Mutations in a minibinder designed against ribosomal protein bL21

The starting design was a 78-residue helical minibinder, modelled with its second and third helices and the loop between them resting on strands and a loop of large ribosomal subunit protein bL21 from Nitratidesulfovibrio vulgaris. All structures and outcomes here reflect a computational model's view of the interface, and none was measured in a laboratory.

Target sequence: MYAIIETGGKQFRVEEGAKIFVEKLVAEAGSEIVIDKVLMLGGGAFSVGAPYVEGAKVTAEVVEHGRGEKLIVFKKWRRNDSRKKQGHRQDFTALKIKAIQA

Starting binder sequence: PSLAEAIRHVLRIAREVGNDEFRDQVGTVFRIYRNPNGDIDDDLLAELLEEVVRKFSKDDEELRRRLEEFFEFMRREQ

Computed backbone of the complex, before any changes:
């Protein structure tokens, strides 16, 4: 089972055990959060929200907060990149998806 | 036609038929699509649109006929 969630104005496909990097959230590392902005559920019976699937939620653990070091590493490899991101530092929150509940 | 154009046409059909629930669910697919910074596969978006279309086409004959006309038109354009 997977879900598409919305956080920080962006959408993410997630399943249990996935790690995602989102716009920084106000939550302490090690804590658990609930994301209720679930746009759809799949990997079984499909449910699509209007705009959110009512009763659906995604529980995630806040792993860490950080800033754009990973982007700098990719730029060193001179990837075809990422052009307009050079010199931009973005705060992020790493989440580990713990559960998807319909 | 592009995936975005297909979604917009399906939304137009939804409004013309007056199936508000279908319109709203297709609108959610478009909301997922139009986030350019999202890392969502176009194949997944096409699957979502197809599933919503299939779901509502079973229960609404006018919607089914209008959508079939549109998809036939798309095949001929290829």

Helix 2 lay across target I4, E6, L39, V48 and G49, the loop reached target K10 to F12, and helix 3 covered target Y2, M40, F46 and V48. Each candidate was made from the running best, initially this design, and compared with it. Mutations always refer to the binder.

The first candidate, T28L, replaced a helix 2 threonine that touched target L39, V48 and G49 and hydrogen-bonded to the G49 backbone. According to the prediction, it made the binder worse at holding the target, and it was dropped. No reliable pose emerged. Leucine is larger and has no hydroxyl, so crowding or loss of the hydrogen bond may have been responsible.

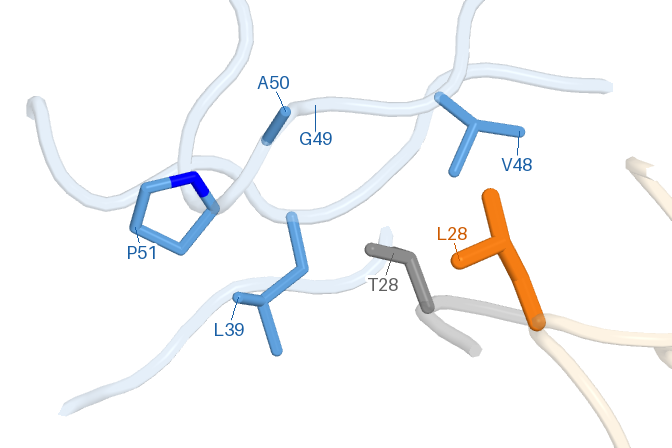
T28L near target L39, V48 and G49, with the old side chain gray, the new one orange and target residues blue. In every panel, a dashed line is a polar contact in that particular model; some don't hold up in repeat predictions, and the text doesn't count them.

T28Y put an aromatic ring at the same site. Incorporating it was predicted to reduce affinity, and threonine stayed. The binder again could not be placed with confidence. Tyrosine carries its hydroxyl much farther out, suggesting that this site needed a small side chain as well as a polar one.

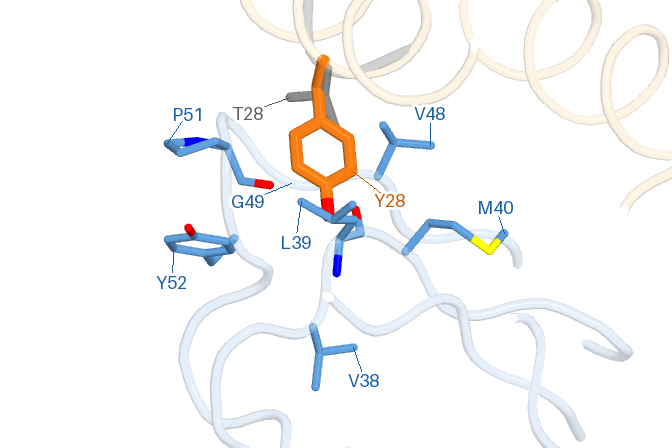
T28Y, laid onto the earlier pose, near target L39, V48 and Y52.

I32V/N37K shortened a helix 2 contact with target I4 and L39 and added charge to a loop residue touching target K10. The variant was expected to associate less readily than the running best and was set aside. Its pose was uncertain. Valine may have underfilled a hydrophobic contact, or the two lysines may have repelled each other.

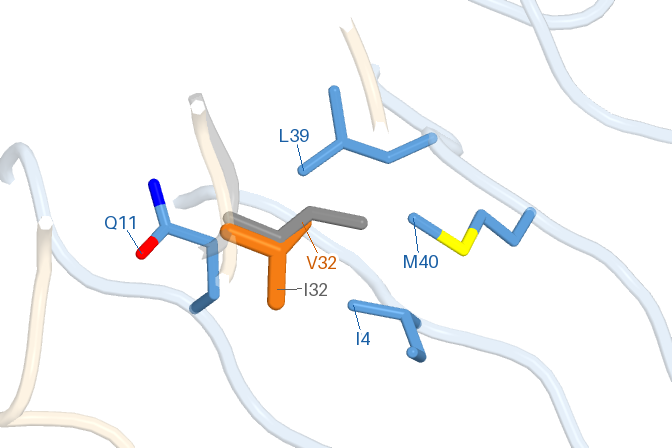
I32V near target I4, L39 and M40.

T28F/I40Q combined a ring at the threonine beside target G49 with a polar replacement for the loop isoleucine on target I4, Q11 and F12. The model rated it worse at holding the target, so it was not kept. It gave no dependable pose. Crowding at position 28 and lost hydrophobic contact at position 40 were both plausible.

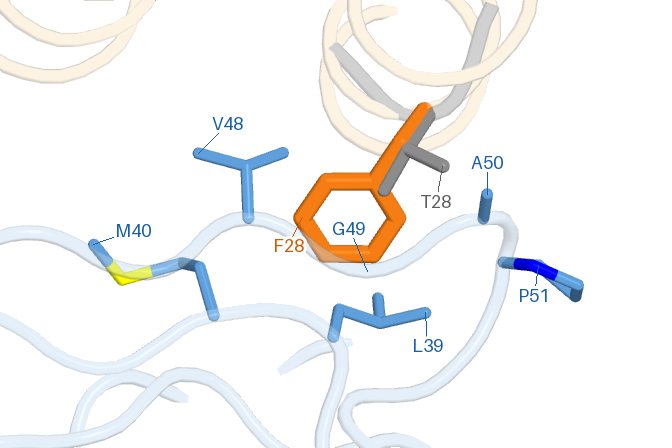
T28F, laid onto the earlier pose, near target L39, V48 and G49.

D39G/I40F changed a loop aspartate with no stable target contact and the isoleucine on target I4, Q11 and F12. The pair was predicted to boost affinity and became the running best. Binder F40 kept those contacts and added target R13, while binder I32 reached target M40 and binder R31 gained a hydrogen bond with target Q11. The ring probably covered more of the strands, although the glycine, still without contacts, may have helped the loop adjust.

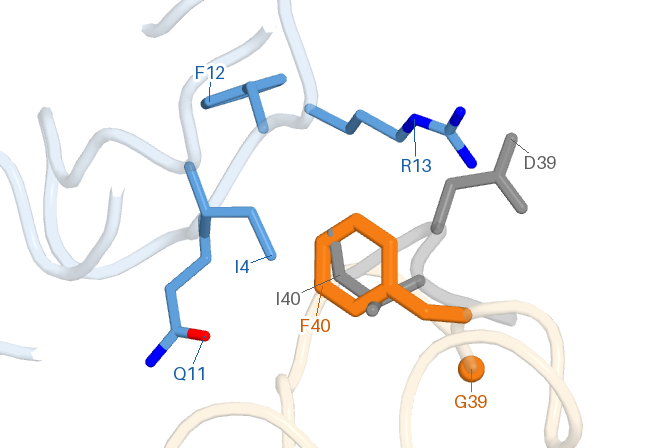
I40F and D39G with target I4, Q11, F12 and R13.

L48E put a charge on a helix 3 leucine that rested against target M40 and F46. This variant was expected to associate far less readily and was discarded. No credible pose remained, probably because burying a carboxylate against two nonpolar side chains is costly.

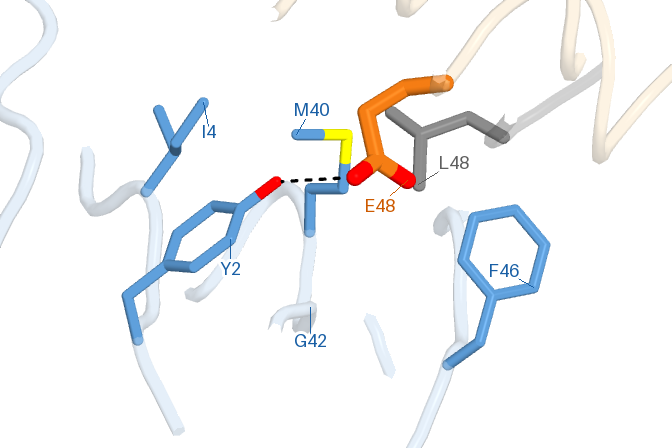
L48E near target I4, M40 and F46.

R31T/I32W/L48M/E51Y altered both helices. Binder R31 had formed a salt bridge with target E6 and hydrogen bonds with Q11 and Y52, while binder I32 touched target I4, L39 and M40. Binder L48 lay on target M40 and F46, and binder E51 on F46. The prediction showed a much poorer hold on the target, and none of these mutations was retained. The pose was unresolved. Loss of the salt bridge and the bulk of tryptophan were possible causes, but could not be separated from the other changes.

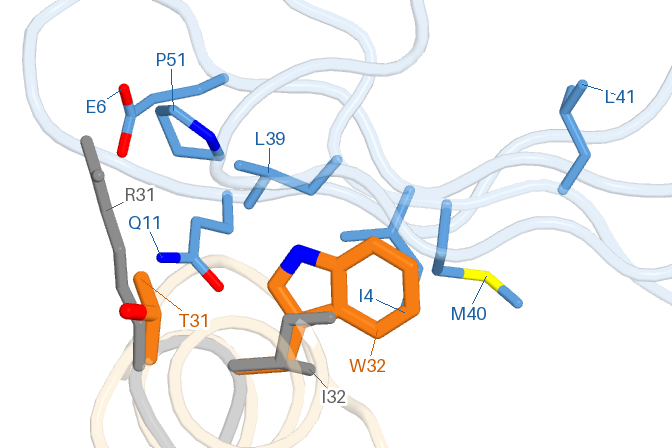
I32W and R31T, laid onto the earlier pose, near target I4, E6, L39 and M40.

I32M/E51M placed methionines at the isoleucine on target I4, L39 and M40 and the glutamate on target F46. The pair was predicted to reduce affinity sharply and was dropped. The model found no convincing placement. Flexible methionine may have fitted position 32 less well than branched isoleucine, though neither mutation was tested alone.

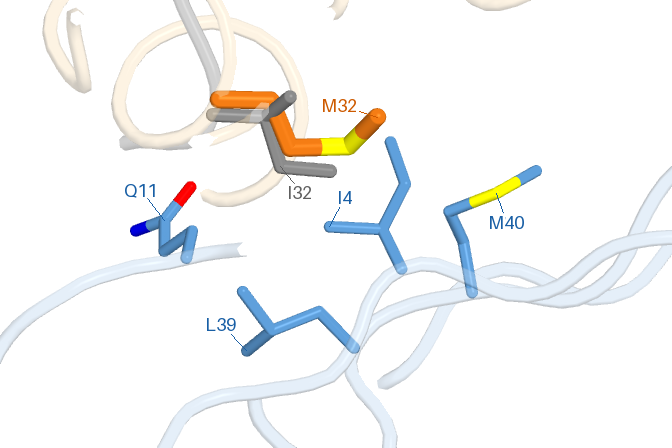
I32M, laid onto the earlier pose, near target I4, L39 and M40.

L44Q/L48M replaced two helix 3 leucines, the first only grazing target Y2 and R13 and the second lying on target M40 and F46. The variant was expected to associate less readily, leaving the running best unchanged. Its pose was unreliable. Given how little binder L44 touched, a poorer fit at position 48 was a reasonable but unproven explanation.

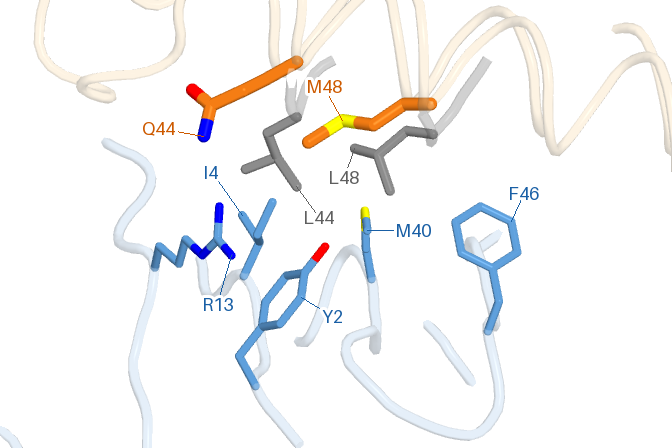
L48M and L44Q near target Y2, R13, M40 and F46.

L48I/E51R changed the leucine on target M40 and F46 and the glutamate on F46. According to the prediction, the binder held the target better, and both mutations were carried forward. The new residues touched the same partners, so the contacts did not explain the gain. Isoleucine preserved the hydrophobic character, and arginine can lie favorably against an aromatic ring.

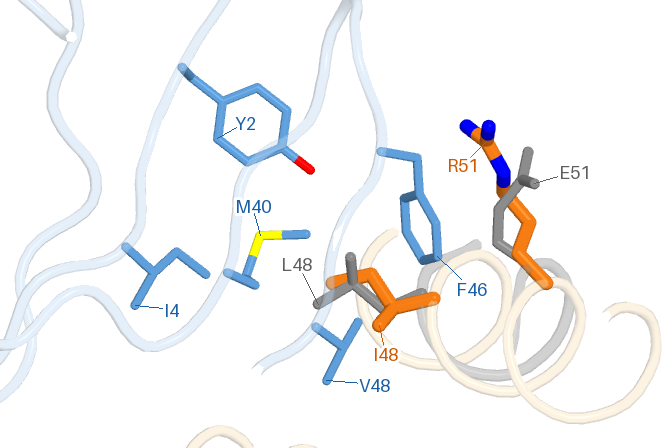
L48I and E51R with target M40, F46 and V48.

R31T/N37F replaced the arginine bonded to target E6 and Y52 and the asparagine touching target K10. Incorporating the pair was predicted to reduce affinity, and it was not adopted. Binder T31 only brushed target Q11, and binder F37 still lay on K10. Binder N35 gained a hydrogen bond to Q11, while binder T28 lost its packing on target G49. The missing salt bridge was a likely cost.

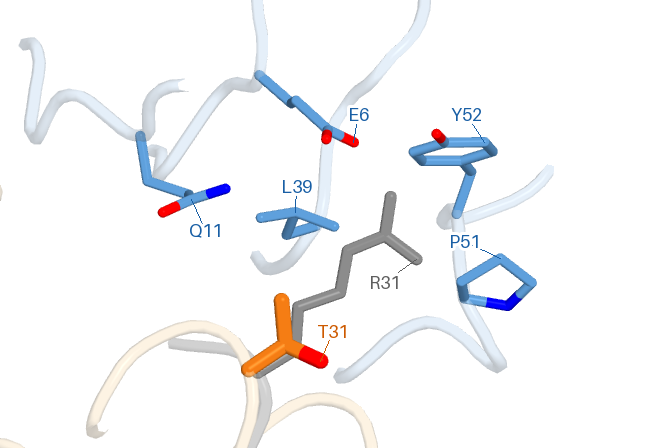
R31T near target E6, Q11 and Y52.

Q25E/R31M changed that arginine again, along with a helix 2 glutamine that touched target V48 and hydrogen-bonded to its backbone. The variant was expected to associate far less readily and was rejected. Binder E25 still touched V48 but lost the hydrogen bond, as would follow if an amide donor was needed. Binder M31 made only glancing contact with target Q11, L39 and P51. Losing polar anchors at both positions probably accounted for the decline.

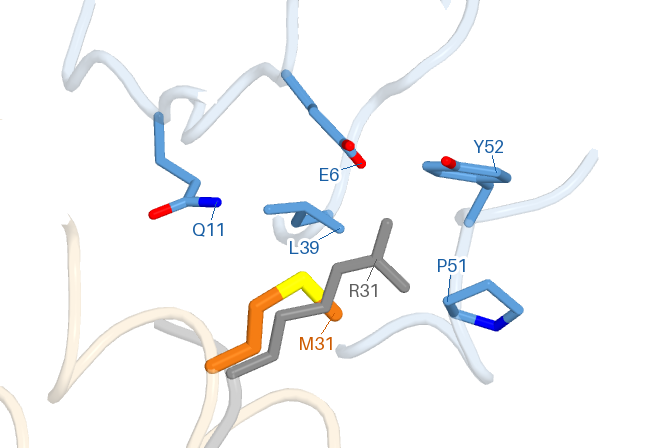
R31M near target E6, Q11, L39 and P51.

D41S changed a loop aspartate that had no lasting contact with the target. The model rated the binder better at holding the target, and this became the running best. Serine made no lasting contact either, so any benefit was presumably indirect, perhaps through loop shape or reduced negative charge.

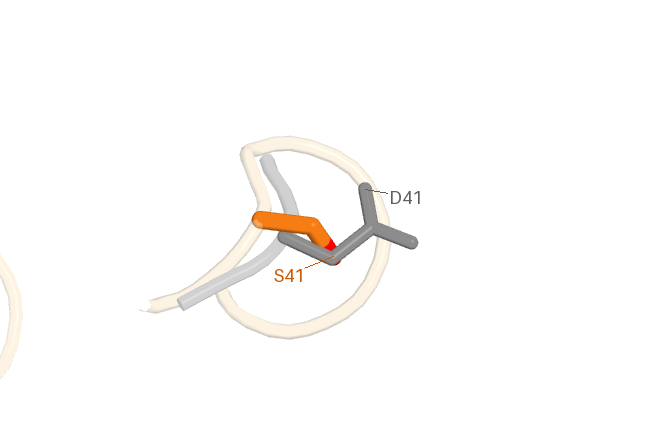
D41S, with no target residue close enough to be drawn.

D24R/G38L altered a helix 2 aspartate on target A50 and a loop glycine without stable target contacts. The pair was predicted to boost affinity and was kept. Binder R24 stayed on A50, while binder L38 packed against target Q11, F12 and R13. Binder N35 and G39 gained hydrogen bonds with target Q11 and R13, respectively, and binder F40 reached target Y2. Binder R31 lost its hydrogen bonds with target Q11 and Y52, and binder T28 its packing on G49. Broader loop contact seemed to outweigh these losses, although the leucine was not tested alone.

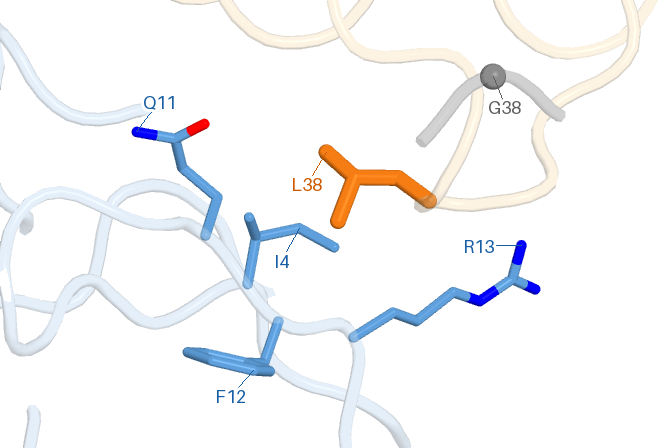
G38L with target I4, Q11, F12 and R13, with the old binder laid onto the new pose.

E5D/L44E/V52L/K55R changed a helix 3 valine on target V48 and three residues with no persistent target contact, E5 in helix 1 and L44 and K55 in helix 3. The variant was expected to associate more readily and replaced the running best. Binder L52 spanned target F46 and V48, and binder R55 packed on F46 and hydrogen-bonded to its backbone. Binder D5 stayed clear of the target and binder E44 merely grazed target R13. Binder F40 gained target M40, while binder G39 lost its bond to R13. Fuller enclosure of F46 was the likeliest source of the gain.

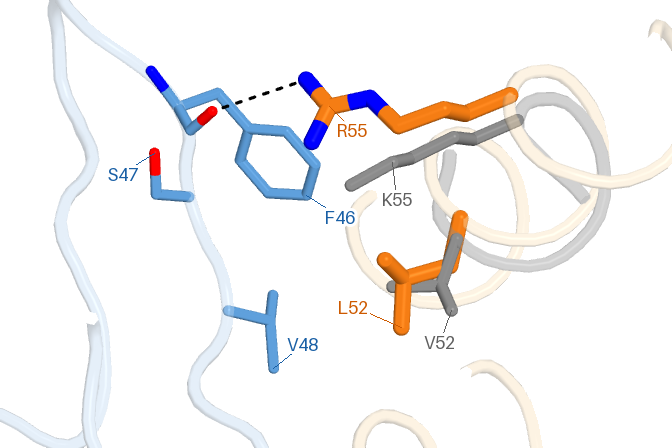
V52L and K55R with target F46, S47 and V48.

Q25I/V29M/R31K/R51N replaced the glutamine bonded to the target V48 backbone, a valine in faint contact with V48, and the arginines on target E6 and F46. The prediction showed a far weaker hold, and the mutations were dropped. Binder I25 touched target V48 and A50 without the hydrogen bond, M29 remained marginal, and K31 kept the salt bridge and touched target Q11. Binder N51 left target F46, and binder R55 lost its bond to that residue's backbone. These losses probably outweighed new contacts from binder T28 to target G49 and binder L38 to target R13.

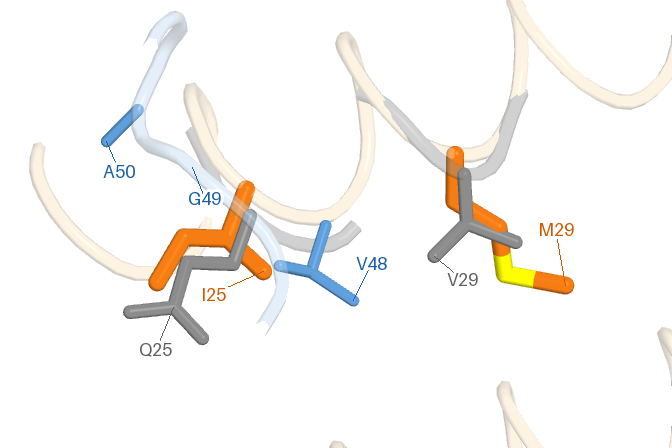
Q25I and V29M near target V48, G49 and A50.

The best design overall carried E5D/D24R/G38L/D39G/I40F/D41S/L44E/L48I/E51R/V52L/K55R. It was predicted to bind far better than the starting design, with a confidently modelled interface.

Final binder sequence: PSLADAIRHVLRIAREVGNDEFRRQVGTVFRIYRNPNLGFSDDELAEILERLVRRFSKDDEELRRRLEEFFEFMRREQ

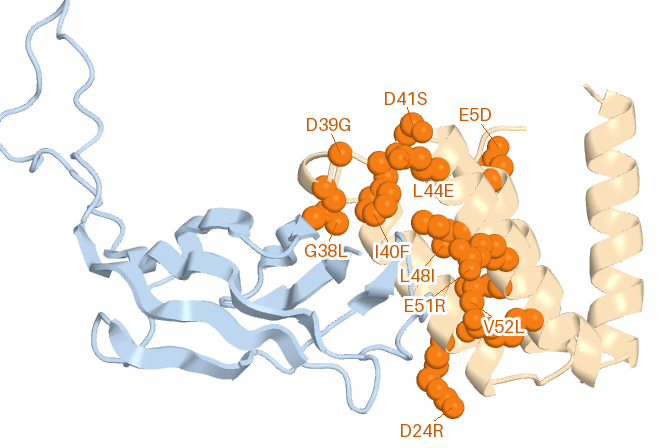
The final complex, with the target pale blue, the binder pale orange and side chains that differ from the start as orange spheres.

Taken together, the predictions favored hydrophobic coverage of the target's strands and of its F46 loop, flanked by polar anchors. On the binder, I32, L38 and F40 gathered around target I4 and its neighbors, I48 and L52 supplied branched nonpolar contacts with target F46, and R51 and R55 laid long side chains against the same residue. The anchors were binder Q25, small polar T28 and R55, bonded to the target backbone at V48, G49 and F46, respectively, and positively charged R31, paired with target E6. The clearest changes to avoid were larger side chains at binder position 28 and a negative charge at 48. On evidence from combined mutations only, the predictions also favored keeping the amide at 25, the positive charge at 31 and isoleucine at 32, and avoiding methionine at 48.